Scientist: An exposed leucine sits on a helix of our target, a bacterial DUF1064 domain-containing protein, with charged residues a turn away on either side. A nanobody is designed to cover it.

The target sequence is: MIRDRTKYGAVRTDGFASKREAHRYRELRLLERSGVITGLECQVAFELQAPASTGTLATVGRYIADFVYIENGRKVVEDAKGVRTHLYQWKRRHFEIQYGMPITEV

The starting nanobody is: QVQLVESGGGLVQPGGSLRLSCAASGFTISDGLMIWVRQAPGKGPEWIAYIIDGITKVRDDSTKGRFTISRDNAKNTLYLQMTSLKPEDTALYYCARISEGSSPFKYRGPGTQVTVSS

Predicted complex (target, then binder):
């Protein structure tokens, strides 16, 4: 599930798997109502790519961001998870190199 | 019943400092989104800083690290510390608690005037 702005929490397929994520979503909704941020989206997929042996780009994985929004004219990619797996740490490095922007961890 | 009252504004020379206060009653200041907004004559409102659940953010493109937001939960009061003030900081500064109702800025104070002039 992507862009479910009217629903949060216990939906297992969409990433509100924790109280931390649900709480952060409520905070971000208030920020959006105030006009501090815009374009709030949830569970946003980013393809992670690398050159294949043929030289063409191939998708090697996906990073699913908990939240994406615009603050102060800049795109923010946010992850609200408390525990960082080894897989997440590899995906984070790949994302930051490929997309040229940080993941904001909250 | 909800009330916000700002204080601490005034006339100050460029380079000076001011500490704005926002005293809240009728709700607990730590239980929501609090925001400082400024409005200069002839301009639209500009958010300056916010605090929610212990997370603070100051708008860096406008303030360049010169402003700090804080709160004192025991006094139910929000603060904006301003340093190195410039003439372009001249504005009416007000605080608001963002409402979940139909009017998000329903709860705001009357503001305190900051004038930076030599």
């Amino acid at each position: 599930m992507i862009r479910d702005r009217t629903k949060y929490g216990a939906v297992r397929t969409d990433g509100f798997a924790s109280k931390r994520e649900a709480h952060r979503y409520r905070e971000l909704r208030l920020l959006e109502r105030s006009g501090v941020i815009t374009g709030l989206e949830c569970q946003v997929a980013f393809e992670l790519q690398a050159p294949a042996s043929t030289g063409t780009l191939a998708t090697v994985g996906r990073y699913i961001a908990d939240f994406v929004y615009i603050e102060n004219g800049r795109k923010v990619v946010e992850d609200a998870k408390g525990v960082r797996t080894h897989l997440y740490q590899w995906k984070r490095r790949h994302f930051e190199i490929q997309y040229g922007m940080p993941i904001t961890e909250v | 019943q909800v009330q916000l009252v700002e204080s601490g504004g005034g006339l100050v020379q460029p380079g000076g400092s001011l500490r704005l206060s926002c005293a809240a009653s009728g709700f607990t200041i730590s239980d929501g989104l609090m925001i400082w907004v400024r409005q200069a004559p002839g301009k639209g409102p500009e958010w300056i800083a916010y605090i929610i659940d212990g997370i603070t953010k100051v708008r860096d493109d406008s303030t360049k690290g010169r402003f700090t937001i804080s709160r004192d939960n025991a006094k139910n009061t929000l603060y904006l510390q301003m340093t190195s003030l410039k003439p372009e900081d001249t504005a009416l500064y007000y605080c608001a608690r963002i409402s979940e109702g139909s009017s998000p800025f329903k709860y705001r104070g009357p503001g305190t005037q900051v004038t930076v002039s030599s």

How do they meet?

Colleague: Every structure and binding outcome here comes from a prediction model, and none is measured. Numbering is sequential along each chain, not an antibody scheme. That leucine is target L30, and binder L33 rests against it and target L31. CDR2 reaches target H23, E27, V36, E71 and N72, while CDR3 lies along target L30, R33 and S34. Each mutant is made from and compared with the template, the best nanobody so far.

Scientist: What about K57N, S99G and E100D together? Binder K57 forms a salt bridge with target E71, S99 has a backbone hydrogen bond to target R33, and E100 leans on target L30.

Colleague: Predicted affinity decreases sharply, and no reliable binding arrangement emerges. Losing the salt bridge may contribute, but this mutant cannot separate the three substitutions.

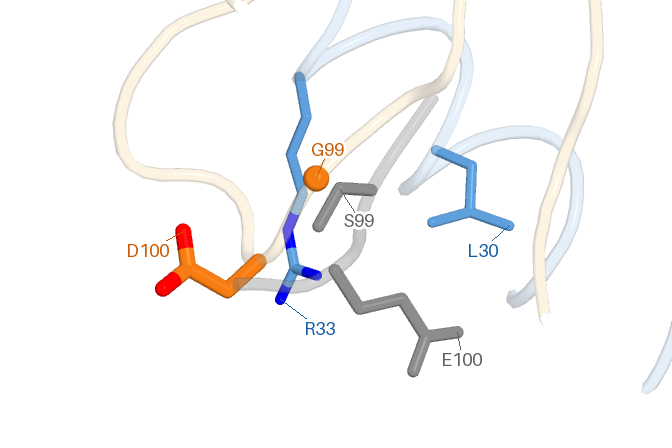
Binder E100D and S99G are shown with target L30 and R33, with old side chains gray, new ones orange and target residues blue. Here and below, any dashes link polar atoms that lie close in one sampled model; a bond that most other predictions lack is treated as absent in the text.

Scientist: And I55R in CDR2? The isoleucine only grazes target R24 and E27.

Colleague: It is predicted to bind better and becomes the template. The arginine forms a salt bridge with target E27, which presumably outweighs repulsion from nearby target R24.

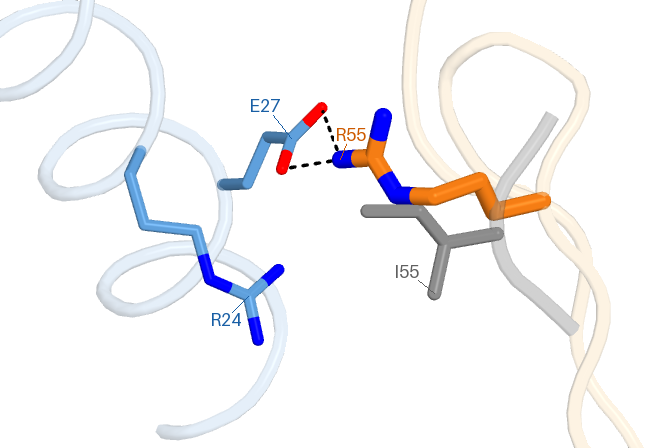
Binder I55R is shown with target R24 and E27.

Scientist: In this template, binder R59 just brushes target N72. What does R59T do?

Colleague: It scores below the template. Threonine lightly touches target V36, E71 and N72, and binder W47 gains contacts with target S34 and G35. Those contacts don't explain the decline.

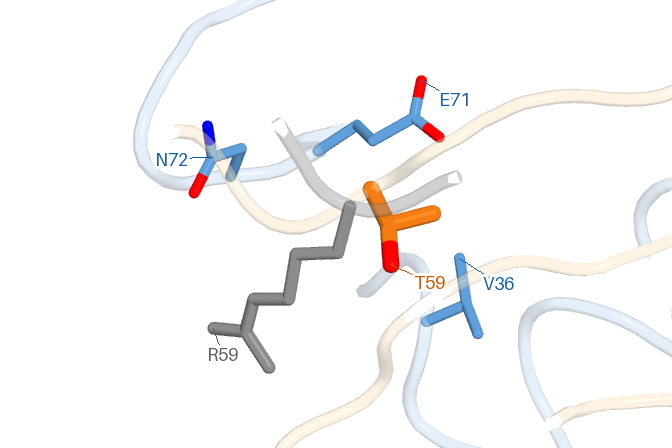
Binder R59T is shown with target V36, E71 and N72.

Scientist: Take Y50K, R55N and S102E. Binder Y50 covers target L31 and V36, R55 pairs with target E27, and S102 skims target R33.

Colleague: Together they are expected to hurt badly, leaving the nanobody's placement uncertain. A charge facing a hydrophobic patch and a lost salt bridge are both plausible causes.

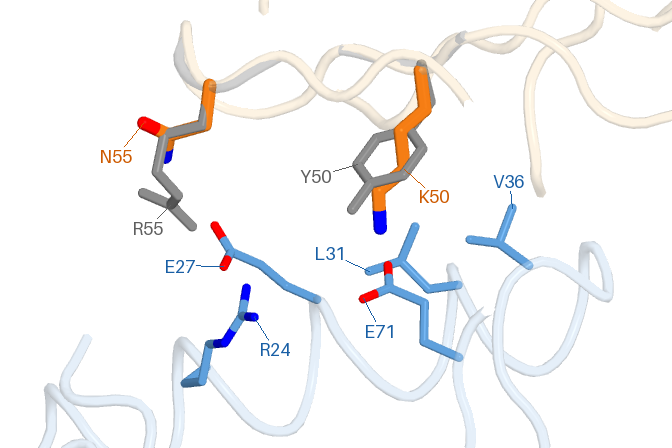
Binder Y50K and R55N are laid onto the earlier pose, with target R24, E27, L31, V36 and E71.

Scientist: How about Y50G, E100G and P104Q? Besides the tyrosine's contacts, binder E100 lies against target L30, and P104 against target R33.

Colleague: This mutant scores far below the template, with no dependable complex. The glycines remove packing surface and may loosen the backbone, though no single substitution can be blamed.

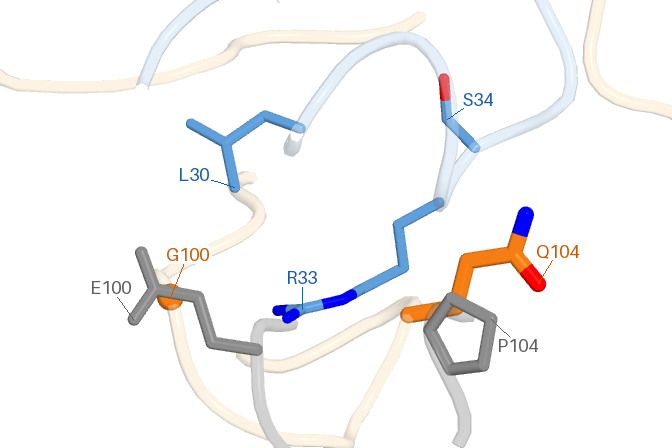
Binder P104Q and E100G are shown with target L30, R33 and S34.

Scientist: And I35F, E100V and F105N? Binder I35 grazes target S34 and V36, E100 meets target L30, and F105 rests on target S34.

Colleague: Binding is predicted to be much worse, and the new contacts are too uncertain to read. Crowding at binder position 35 or losing the ring at 105 could contribute.

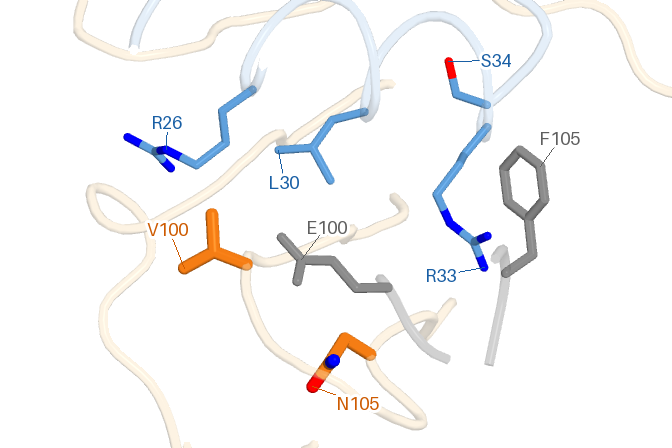
Binder E100V and F105N are laid onto the earlier pose, with target R26, L30, R33 and S34.

Scientist: What about S99G alone, given the serine's backbone hydrogen bond to target R33?

Colleague: Predicted affinity is essentially unchanged, so the template stays. The bond survives, suggesting the serine side chain is dispensable. Packing shifts elsewhere, with gains at binder D53, I98 and E100 and losses at P104 and F105.

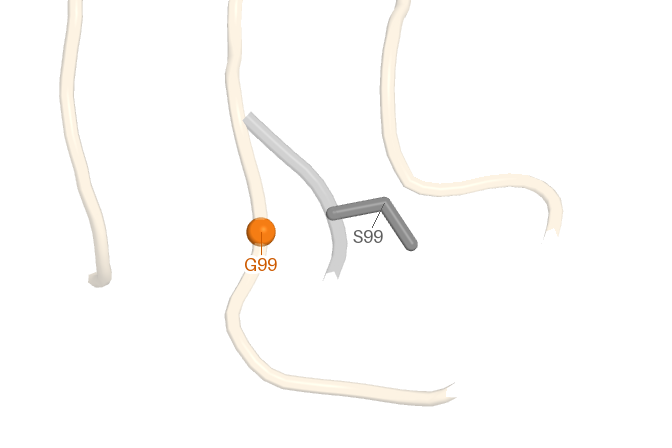
Binder S99G is shown in close-up.

Scientist: Consider L33V, D53V and G101Q. Binder L33 covers target L30 and L31, D53 hydrogen-bonds to target H23 near E27, and G101 has a backbone bond to target R33.

Colleague: The combination is expected to hurt greatly, and no trustworthy pose appears. Valine has less reach than leucine and lacks aspartate's hydrogen-bonding side chain, and either difference might matter.

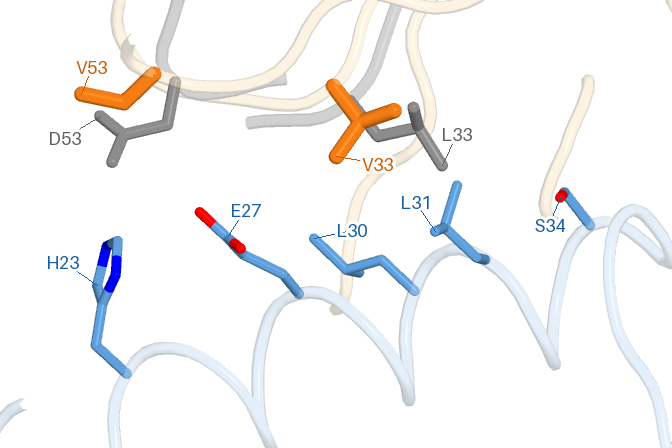
Binder L33V and D53V are shown with target H23, E27, L30, L31 and S34.

Scientist: And L33G, Y50D and K57R? The first two original residues cover target L30, L31 and V36, and the lysine pairs with target E71.

Colleague: It scores about level with the template, which is kept. However, the nanobody sits differently: its G33 has no stable contact, while D50 and R57 only brush target L30. These sparse contacts don't explain the result, or show that the old residues are dispensable in the original pose.

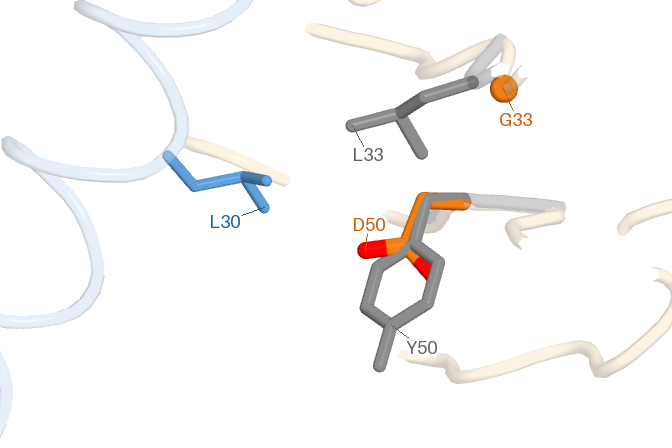
Binder Y50D and L33G are shown with target L30, with the old binder laid onto the new pose.

Scientist: What does L33F alone do, where the leucine rests on target L30 and L31?

Colleague: Predicted affinity decreases. The ring meets target E27 and L30 but loses L31, so it probably fits the leucine pair less well, despite added packing by binder I98 and P104.

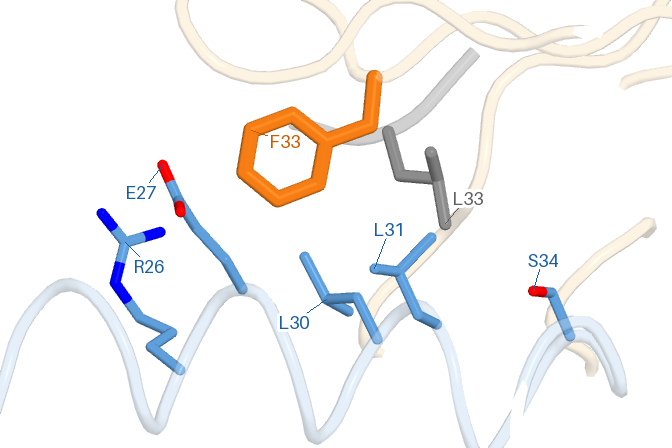
Binder L33F is shown with target R26, E27, L30, L31 and S34.

Scientist: In CDR3, I98 lies against target S34. What about I98L?

Colleague: That is expected to help, and it joins I55R in the template. Leucine keeps target S34 and also reaches L30, probably because its branch sits farther from the backbone. Binder Y50 and K57 gain contacts with target E71 too.

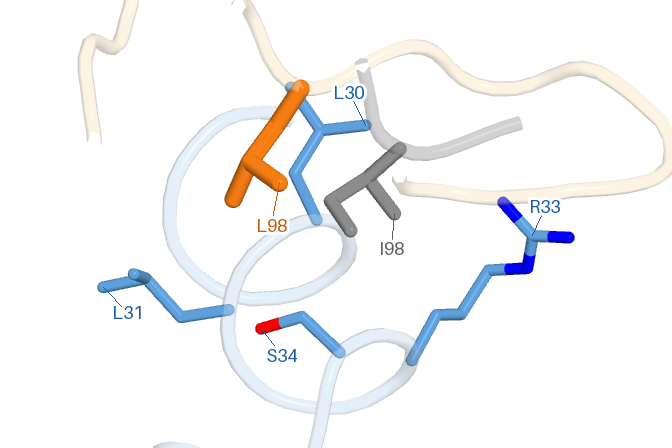
Binder I98L is shown with target L30, L31, R33 and S34.

Scientist: And L33R, replacing the leucine over target L30 and L31?

Colleague: The mutant is predicted to bind much worse. Arginine keeps only target L30, and binder L98 loses target S34. A charged group likely suits this hydrophobic spot poorly.

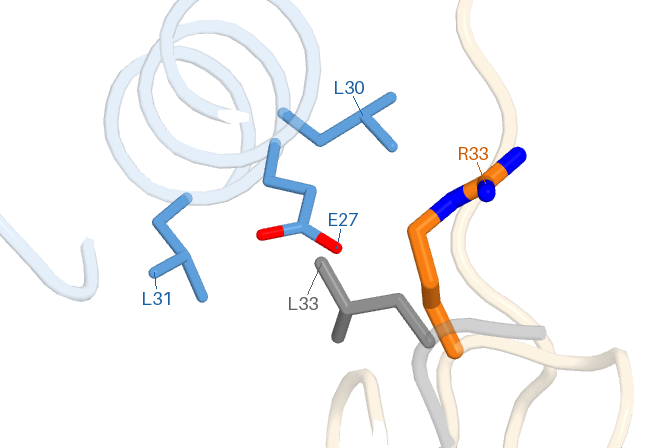
Binder L33R is shown with target E27, L30 and L31.

Scientist: Binder R55 now touches target V106 as well as pairing with E27 near R24. What happens on reverting it with R55I?

Colleague: Predicted affinity decreases. Isoleucine finds no lasting contact, and contacts from binder Y50 to target E71 and binder V58 to target N72 disappear. This supports a role for the salt bridge.

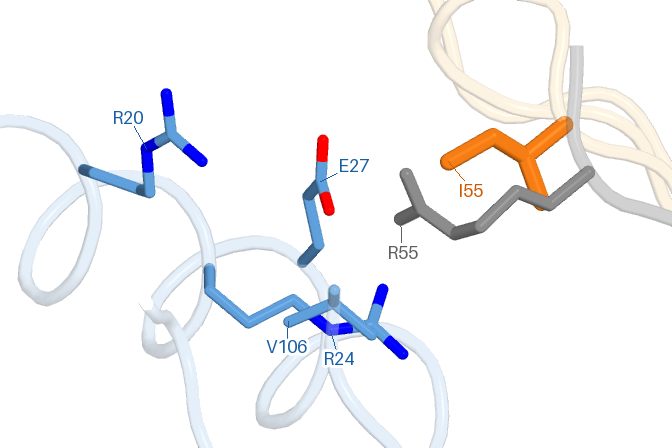
Binder R55I is shown with target R20, R24, E27 and V106.

Scientist: And R55G, removing that same partner of target E27?

Colleague: It also scores below the template. Glycine stays out of contact, and binder V58 and D60 lose backbone bonds to target N72. Arginine's reach and charge seem to be what this position needs.

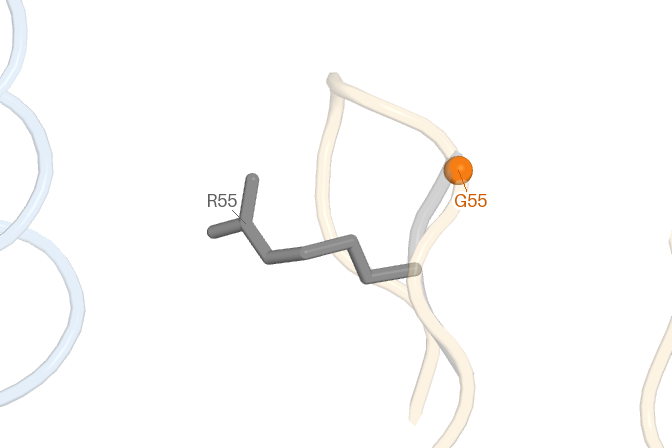
Binder R55G is shown with the old binder laid onto the new pose.

Scientist: Binder I35 only skims target V36. How does I35T fare?

Colleague: It is expected to hurt severely, with no credible placement on the target. So light a contact doesn't explain that. Perhaps isoleucine supports the nanobody's own packing, which a smaller, polar residue would disturb.

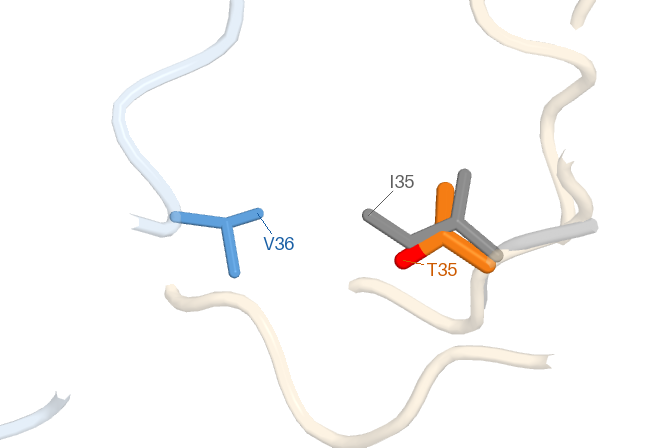
Binder I35T is shown with target V36.

Scientist: What of L33Y, E100D and F105W? Binder L33 covers the target's leucine pair, and F105 meets target S34. Binder E100 now has a salt bridge to target R26, alongside contacts with target L30 and R33.

Colleague: Predicted affinity decreases steeply. Tyrosine hydrogen-bonds to target R26 and meets E27 and L30, but misses L31. The shorter aspartate loses the salt bridge, while tryptophan retains target S34. The tyrosine's shift recalls L33F, though its share of the harm is unknown.

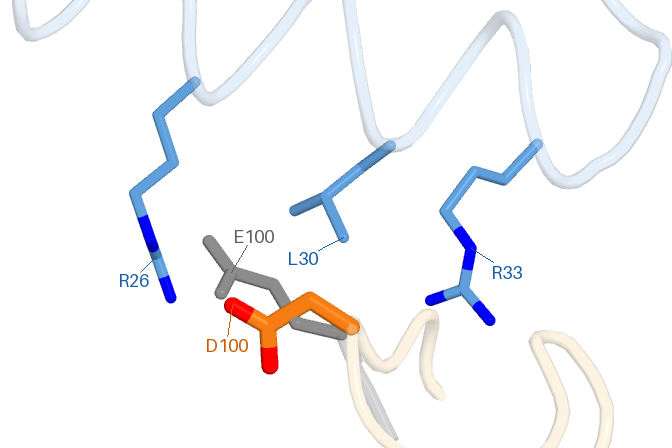
Binder E100D is shown with target R26, L30 and R33.

Scientist: And D31K, S99V and G101P? Binder D31 has no regular partner, while S99 and G101 both make backbone bonds to target R33.

Colleague: This mutant scores above the template and replaces it. Proline lies against target L30 and R33 and keeps the backbone bond, valine only grazes target L30, and lysine stays clear. Binder L98 and E100 lose some contacts. Proline may add packing and stiffen CDR3, but the credit belongs to the trio.

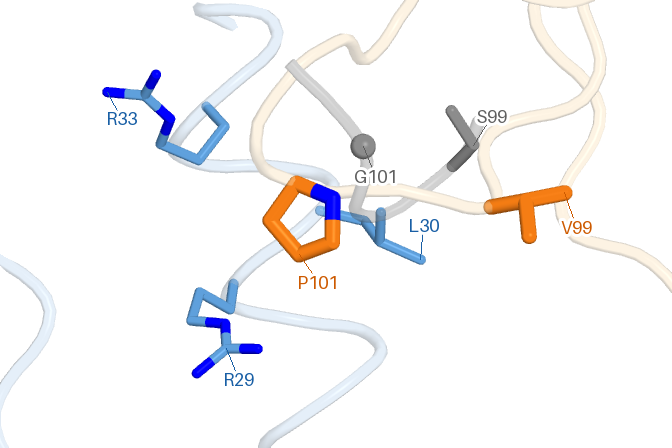
Binder G101P and S99V are shown with target R29, L30 and R33, with the old binder laid onto the new pose.

Scientist: What about L33W, with the leucine still against target L30 and L31?

Colleague: It is predicted to bind far worse, and no convincing complex forms. Tryptophan is probably too bulky for this space.

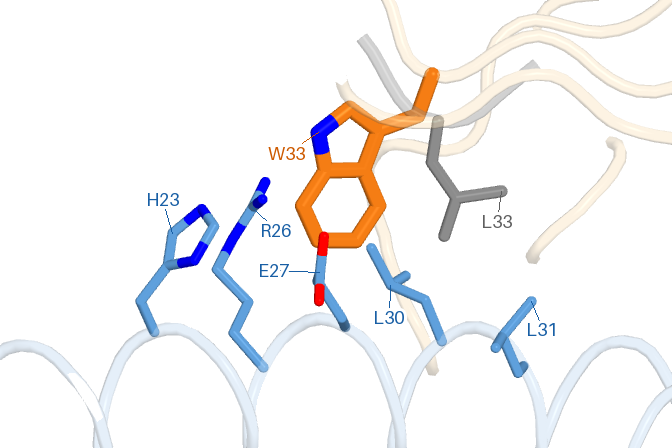
Binder L33W is shown with target H23, R26, E27, L30 and L31.

Scientist: Which design comes out best overall?

Colleague: The one carrying D31K, I55R, I98L, S99V and G101P. It is predicted to bind far better than the start, with moderate confidence in its interface.

Its sequence is: QVQLVESGGGLVQPGGSLRLSCAASGFTISKGLMIWVRQAPGKGPEWIAYIIDGRTKVRDDSTKGRFTISRDNAKNTLYLQMTSLKPEDTALYYCARLVEPSSPFKYRGPGTQVTVSS

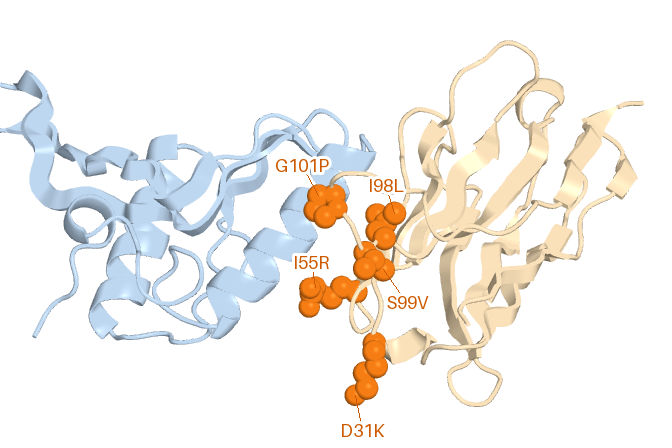
The whole final complex shows the target in pale blue and the binder in pale orange, with side chains that differ from the start as orange spheres.

Scientist: So what does this target want from a binder?

Colleague: The predictions favor a closely fitted hydrophobic center. Binder L33, L98 and P101 gather around target L30, Y50 covers target L31 and V36, W47 also meets target V36, and P104 and F105 rest on target S34. At the rim they favor complementary charges: binder R55 with target E27, binder K57 with target E71, and binder D60 with target R74. Single substitutions support leucine at binder positions 33 and 98, arginine at 55 and 59, and isoleucine at 35, while the other preferences rest on contacts or combined substitutions. In this pose, the predictions argue against aromatic residues or arginine at 33, giving up arginine at 55, and treating lightly touching positions such as 35 and 59 as free to change.